Q: The target is a DUF4258 domain-containing protein from Thermodesulfobacteriota, or possibly one domain of it: MDLPYEPKKLETWIQEIRLLVSLEKVSLKKHCILRMRQRRISIDEFKEAMSHAKIVEYYQDDYPLPSALILGFTALGRPLHAVAALDQNSEMLWIITLYEPTIELWDDQFKNRK

The starting minibinder is: QKKKYRFEAFLEEKDKGIANLVIHVYDKDGKYVLRFDLDEGQGEKPLEEAKAIAKKYDERVYDFLLHNQ

This is the structural model for those sequences.
């Protein structure tokens, strides 16, 4: 009995996410504007963090599209979490929400919930 | 006076008579960087109504992005 394909699917997903970031094919939802202003996250910080992002959680059941929680760091080491989606044939990365995770809610590497 | 990013607002028709307000971001050299999508929920609103709602609902953010960096 073959195991699910999910680990290889996630590896493919993160490579596609990073590629779309590098091509400036990114659309941020309105909520992200509020977070970026409130948390003083610059566009440069966002781009840097997402360019080397890794998947933390996968939300296969999200509607209308599957999404993932991704983690990246700014050049100065600031952690950023984003909920990201891409559809199968999309040429666009959608950033649904964006925030700076805290050690009150996450481990010290920001990969596991407390 | 020179800002790092310039913002332009557009109305994009996403379906018959239904508009989405989009903000395109350009760097100081005029190169496209990314976009913000101000999805207005139902997506069934006429263009002028959708714009008015987006502006009213997010006026401070919209004004900040379009008139001040």
């Amino acid at each position: 009995m073959d195991l699910p394909y999910e680990p290889k699917k996630l590896e493919t997903w993160i490579q596609e996410i990073r590629l779309l970031v590098s091509l400036e094919k990114v659309s941020l939802k309105k909520h992200c504007i509020l977070r970026m202003r409130q948390r003083r996250i610059s566009i440069d910080e966002f781009k840097e963090a997402m360019s080397h992002a890794k998947i933390v959680e996968y939300y296969q059941d999200d509607y209308p599209l599957p999404s993932a929680l991704i983690l990246g760091f700014t050049a100065l080491g600031r952690p950023l979490h984003a909920v990201a989606a891409l559809d199968q044939n999309s040429e666009m990365l959608w950033i649904i929400t964006l925030y700076e995770p805290t050690i009150e809610l996450w481990d010290d590497q920001f990969k596991n919930r407390k | 006076q020179k800002k790092k990013y310039r913002f332009e607002a557009f109305l994009e028709e996403k379906d018959k008579g239904i508009a989405n307000l989009v903000i395109h971001v350009y760097d100081k050299d005029g190169k496209y960087v990314l976009r913000f999508d101000l999805d207005e929920g139902q997506g069934e609103k006429p263009l002028e109504e959708a714009k008015a709602i987006a502006k009213k609902y997010d006026e401070r953010v919209y004004d900040f992005l379009l008139h001040n960096q």

A: Every structure and effect on binding here is a computed prediction, at best a reasonable guess, and none is measured.

Q: In the first trial, would R60F+H67Q+N68Q likely compromise the binder's hold on the target?

A: Unlikely; the hold is predicted to tighten. All three sit in the binder's helix. R60 only grazes target R37, whereas F60 lies against target I33, L34 and R37, a greasy surface suited to an aromatic ring. H67 and N68 have no lasting contacts, but Q67 hydrogen-bonds to the backbone of target R37, and Q68 to that of target I41 and I43. The substitutions share the credit, and this becomes the parent, the design later trials build on.

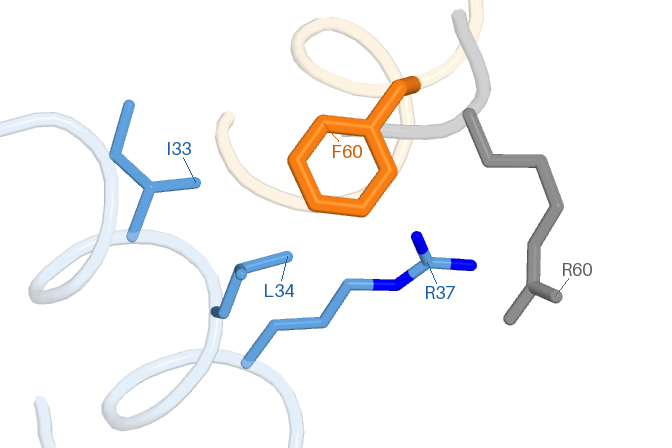
R60F beside target I33, L34 and R37, with the old side chain gray, the new one orange and target residues blue. Throughout, dashed lines are the polar contacts of just the one model drawn; the discussion ignores those that don't recur across predictions.

Q: Does F36Q+F60W render the binder less effective at binding the target?

A: Yes, far less by prediction, with no reliable placement on the target. The parent's F36, on its third strand, nestles among target L28, I33, M36 and I43. Polar glutamine may suit that hydrophobic patch poorly, or tryptophan may be too bulky at 60. The parent stays.

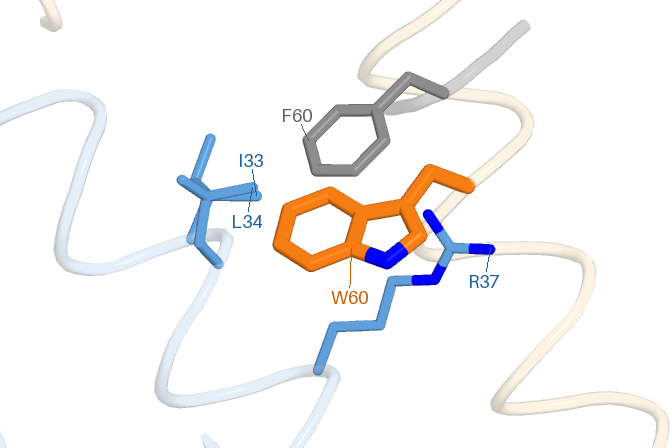
F60W laid onto the parent's pose, near target I33, L34 and R37.

Q: How is binding affected by K2E+F36M+A54I+D58K?

A: Positively, in the prediction, so this is the new parent. Binder M36 remains hydrophobic but keeps only target I33 from the ring's partners, and the other three positions have no steady contact before or after. Meanwhile binder D37 gains hydrogen bonds to target S27, and binder F60 reaches target K30. Flexible methionine may let the strand settle differently, though no substitution is isolated.

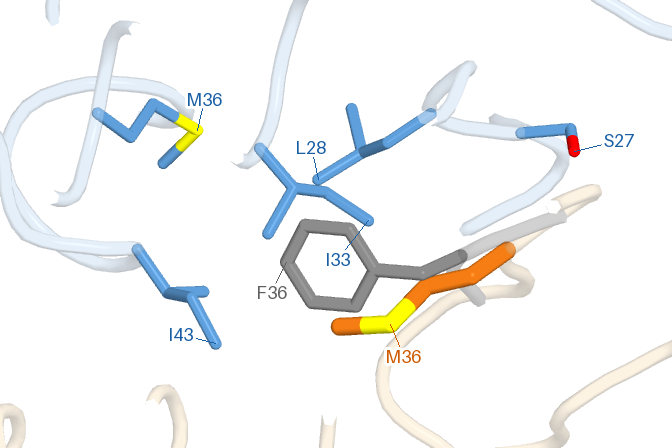
F36M with target S27, L28, I33, M36 and I43.

Q: How does L11A+A52K alter the way the binder recognises the target?

A: Predicted recognition improves, and both are carried forward. Neither binder position, 11 in the first strand or 52 in the helix, holds a contact before or after, and binder F60 even loses target K30. The contacts do not explain the gain.

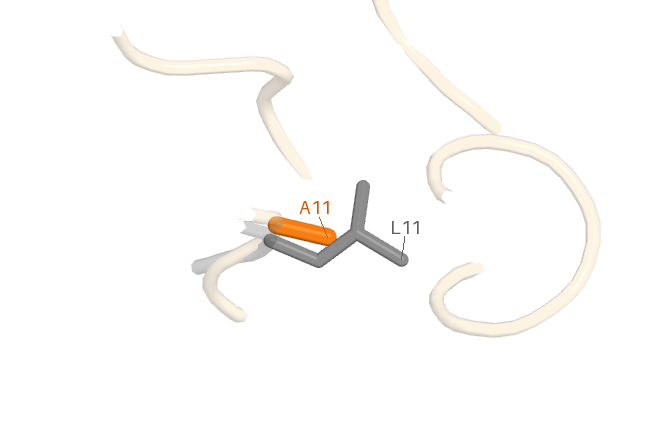
L11A, with no target residue close enough to draw.

Q: With K4S+Y5N+L34Y+F60Y, is binding tightened or loosened?

A: Greatly loosened, by the look of the prediction, which finds no trustworthy arrangement. In the parent, K4 forms a salt bridge with target D44, Y5 and L34 meet target I43, and F60 covers target I33 and L34. Shortening the first two and putting larger, hydroxyl-bearing side chains at the others could disturb any of these. None is kept.

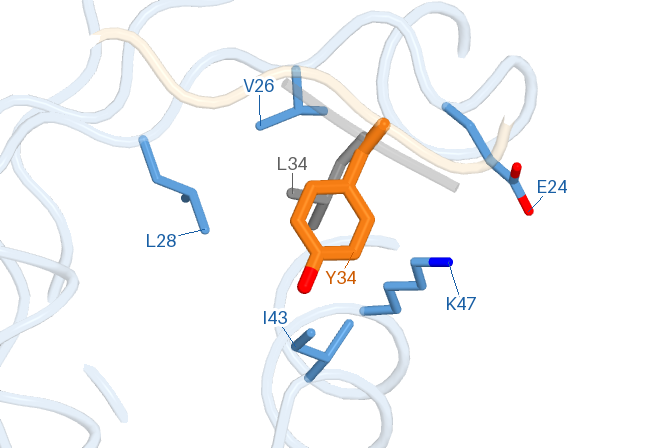
L34Y with target E24, V26, L28, I43 and K47.

Q: Does K16P+I18V make the binder stick better?

A: No, predicted binding stays roughly where it is. These binder positions, in a loop and the second strand, stay clear of the target in both versions. Binder Y5 gains a hydrogen bond to target D44 and binder R35 meets target M92, without evident benefit. The parent stands.

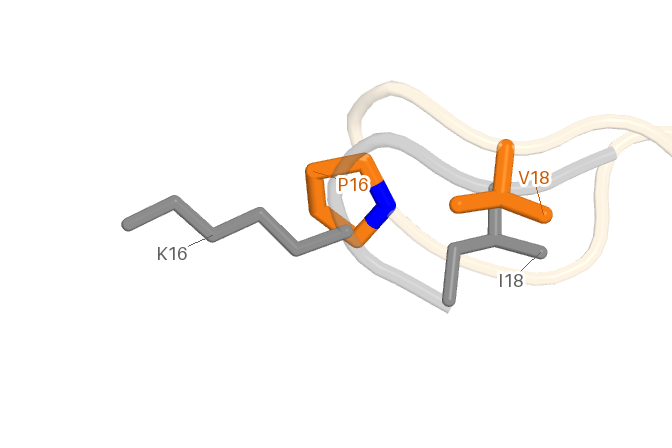
K16P and I18V, with no target residue near enough to show.

Q: Would V33H+F64R likely compromise the hold?

A: Yes, severely, according to the prediction. Binder H33 gains a hydrogen bond to target K47, which valine only brushes. But binder F64 rests against target I33, M36, R37 and I43, while R64 hardly reaches target R37. The binder shifts, and its Q68 loses target S42 and I43. Replacing a ring with a charge on this largely nonpolar surface is a plausible cause. Both are dropped.

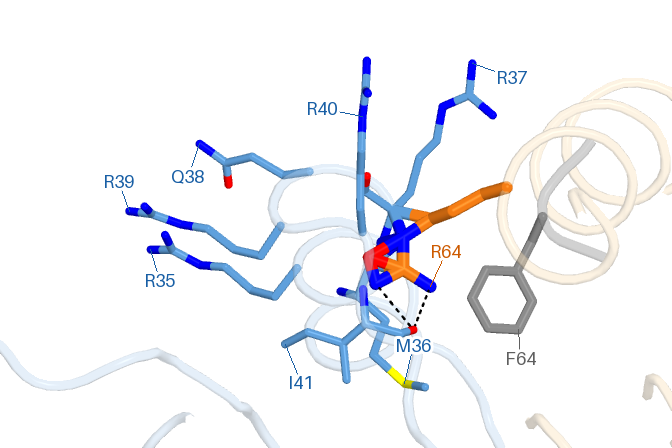
F64R beside the target stretch from R35 to I41.

Q: Does Y32S+R35K+M36L render the binder less effective?

A: Yes, it is predicted to be much less effective, with no dependable bound structure. In the parent, Y32 leans on target E24, R35 pairs its backbone with target V26 and L28, and M36 touches target I33. Serine gives up a ring, and branched leucine may fit differently from methionine, but the culprit is unclear. The parent is retained.

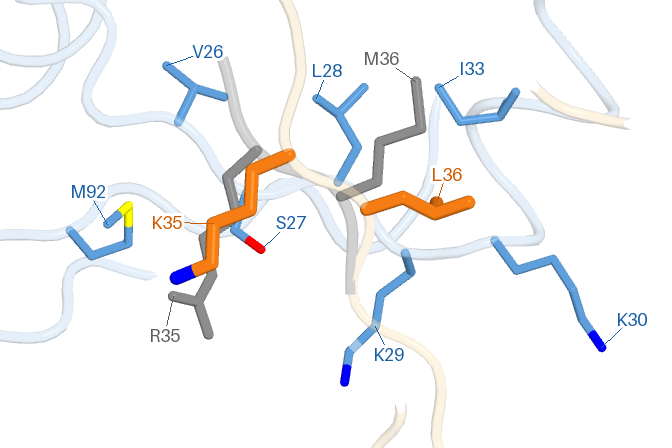
R35K and M36L with target V26 to K30, I33 and M92.

Q: How is binding affected by K4P+Y32K+M36Q+Y57R?

A: Very negatively in the prediction, which cannot place the binder with confidence. Proline cannot make binder K4's salt bridge, lysine replaces the ring beside target E24, and glutamine again brings polarity toward target I33. Binder Y57 lies along target K30 and hydrogen-bonds to it, whereas arginine might repel it. Nothing carries over.

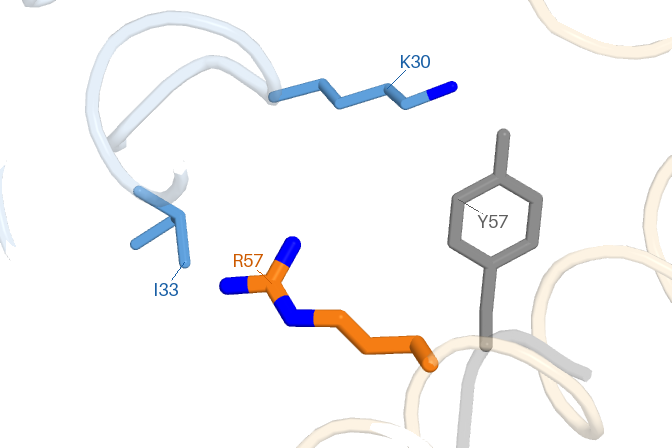
Y57R laid onto the parent's pose, near target K30 and I33.

Q: How does F60Q+Q68N alter recognition?

A: Predicted recognition worsens sharply, so the parent remains. Binder Q60 gives up the ring's contact with target I33 and L34 and merely skims target R37. Binder N68, a carbon shorter than glutamine, still touches target S42 but loses target I43 and its backbone hydrogen bond. This suggests that nonpolar bulk at 60, reach at 68, or both matter.

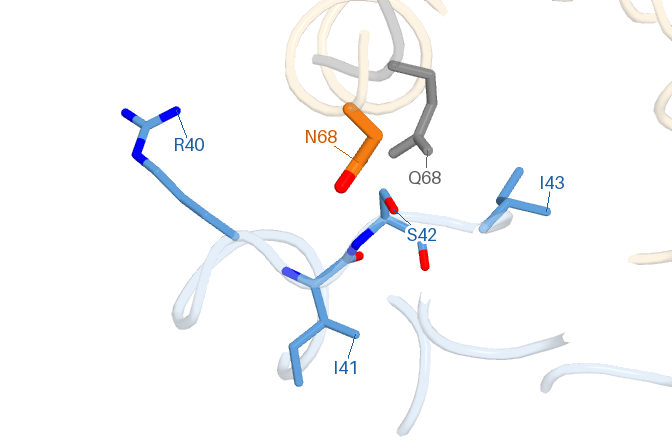
Q68N with target R40, I41, S42 and I43.

Q: With K4S+Y57F, is binding tightened or loosened?

A: Loosened, going by the prediction. Binder S4 loses the salt bridge to target D44, although binder K3 takes it up. Binder F57 still lies along target K30 but lacks the hydroxyl for a hydrogen bond. Either change could be responsible, and neither is kept.

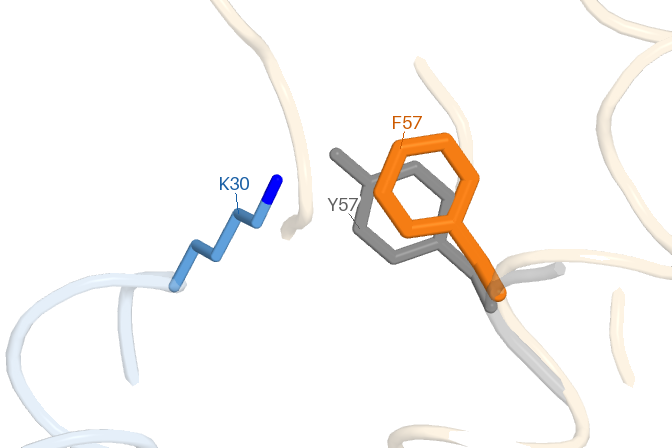
Y57F beside target K30.

Q: Does R35W+Q67M make the binder stick better?

A: No, predicted binding is far worse, and no convincing complex emerges. The parent's R35 runs beside target S27 where the two proteins' strands pair, and a broad indole might crowd that junction. Its Q67 only brushes target R37 and R40, so there is less to lose there, though methionine cannot be cleared. The parent is unchanged.

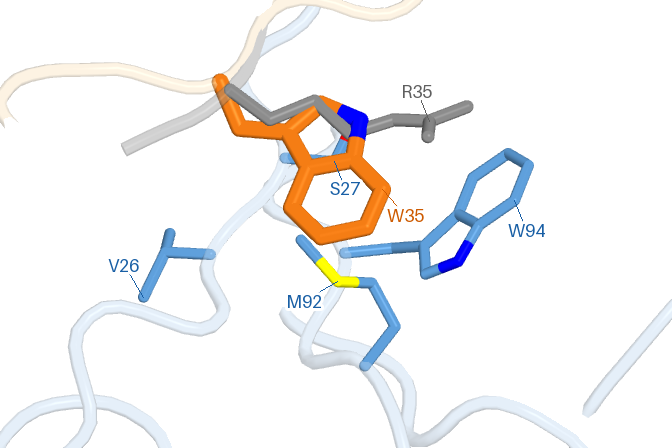
R35W with target V26, S27, M92 and W94.

Q: Would M36W+Y57D+Q67D+Q68Y likely compromise the hold?

A: Yes, heavily; the prediction offers no credible binding position. Tryptophan may overfill the space binder M36 occupies beside target I33. The aspartates replace the ring against target K30 and the amide near target R37, while tyrosine removes the amide bonded to target I43's backbone. Blame cannot be divided, and all are discarded.

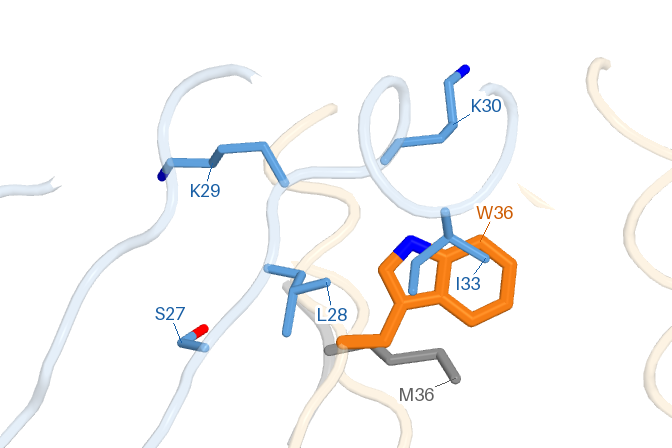
M36W with target S27, L28, K29, K30 and I33.

Q: Does F64I+Q68E render the binder less effective?

A: Yes, less effective as modelled. Binder I64 keeps target I33 and R37 but no longer reaches target M36 or I43, suggesting that the ring's breadth matters. Binder E68 hydrogen-bonds to target S42 and the I43 backbone, yet brings a negative charge close to target D44, probably a cost. The parent stays.

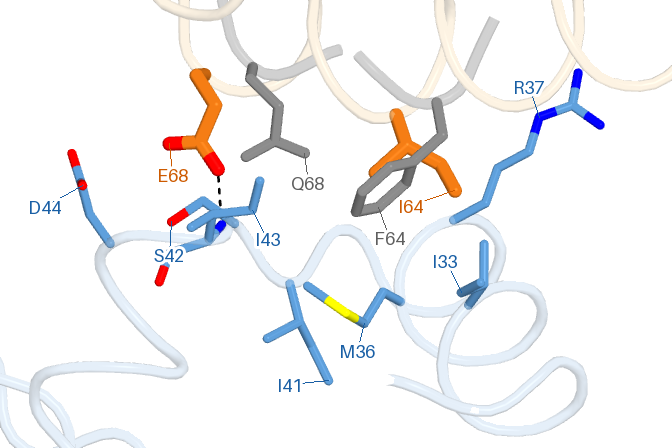
F64I and Q68E with target I33, M36, R37 and I41 to D44.

Q: How is binding affected by F7Y+I53L?

A: Positively, by prediction, making this the new parent. Neither position steadily touches the target before or after, so any effect is presumably indirect. On the binder's third strand, V33 gains a backbone hydrogen bond to target K47, L34 reaches target F46 and R35 meets target M92, although R35 loses its pairing with target V26.

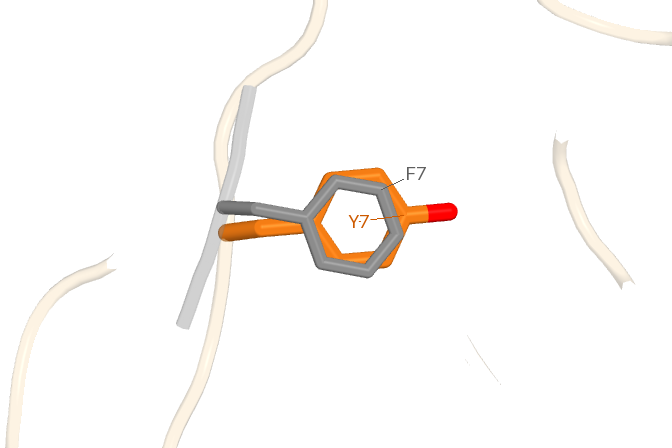
F7Y, with no target residue within drawing range.

Q: How does D37E+F60D+D63P+F64M alter recognition?

A: Predicted recognition worsens greatly. Binder E37 trades hydrogen bonds with target S27 for a salt bridge to target K29 and backbone pairing with target K30. Binder D60 forms a backbone hydrogen bond to target R37 but abandons target I33 and L34, and binder M64 scarcely touches the target. Losing both rings probably outweighs the gains, and proline may distort the helix at 63, which only grazes target R37 in the parent. None is adopted.

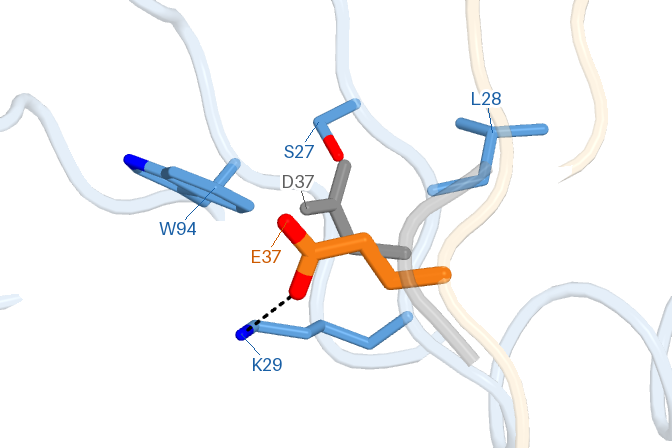
D37E with target S27, L28, K29 and W94.

Q: With R35E+Y57R+L65G+Q68D, is binding tightened or loosened?

A: Much loosened, the prediction suggests, and the binder shifts. Its E35 keeps the strand pairing and hydrogen-bonds to target S27, but loses target M92. Binder R57 leaves target K30, and binder D68 leaves target S42 and I43, perhaps being too short and too acidic. Glycine at 65 removes a faint contact with target I43 and may weaken the helix. The parent stands.

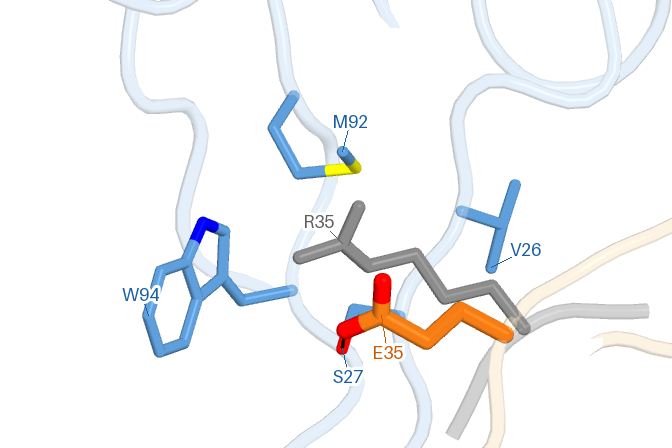
R35E with target V26, S27, M92 and W94.

Q: Which design is best overall?

A: The one carrying K2E+F7Y+L11A+F36M+A52K+I53L+A54I+D58K+R60F+H67Q+N68Q, predicted to bind far better than the start, with a confidently modelled interface: QEKKYRYEAFAEEKDKGIANLVIHVYDKDGKYVLRMDLDEGQGEKPLEEAKKLIKKYKEFVYDFLLQQQ

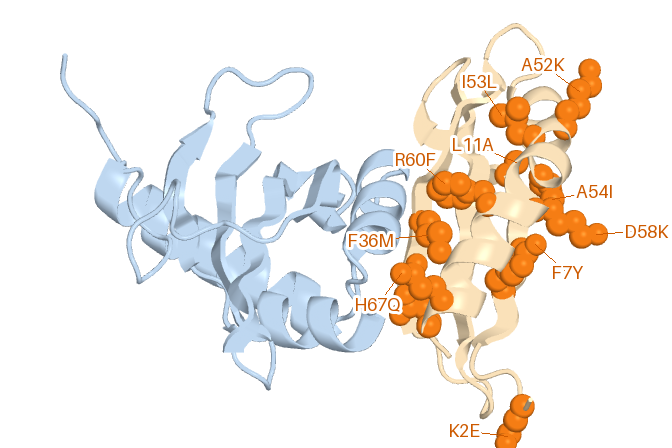
The final complex, target pale blue and binder pale orange, with side chains that differ from the start as orange spheres.

Q: What does this target want from a binder?

A: The predictions favor a strand paired with the target's own, beside a helix covering its hydrophobic patch. On the binder's strand, R35 and D37 pair with target L28, and D37 also hydrogen-bonds to target S27. Nonpolar V33, L34 and M36 together cover target L28, I33, I43 and F46.

On the binder's helix, they favor phenylalanine at 60 and 64 over target I33, L34, M36 and I43, tyrosine at 57 along target K30, and long, neutral glutamines at 67 and 68 for the target's backbone. At the edge, binder K4 complements target D44, while binder Y5 and Y32 meet target I43 and E24.

They disfavor polar or charged replacements at binder 36, 60 and 64, tryptophan at 35, 36 or 60, and short or acidic side chains at 68. Every trial combines substitutions, so these single-position preferences remain inferences.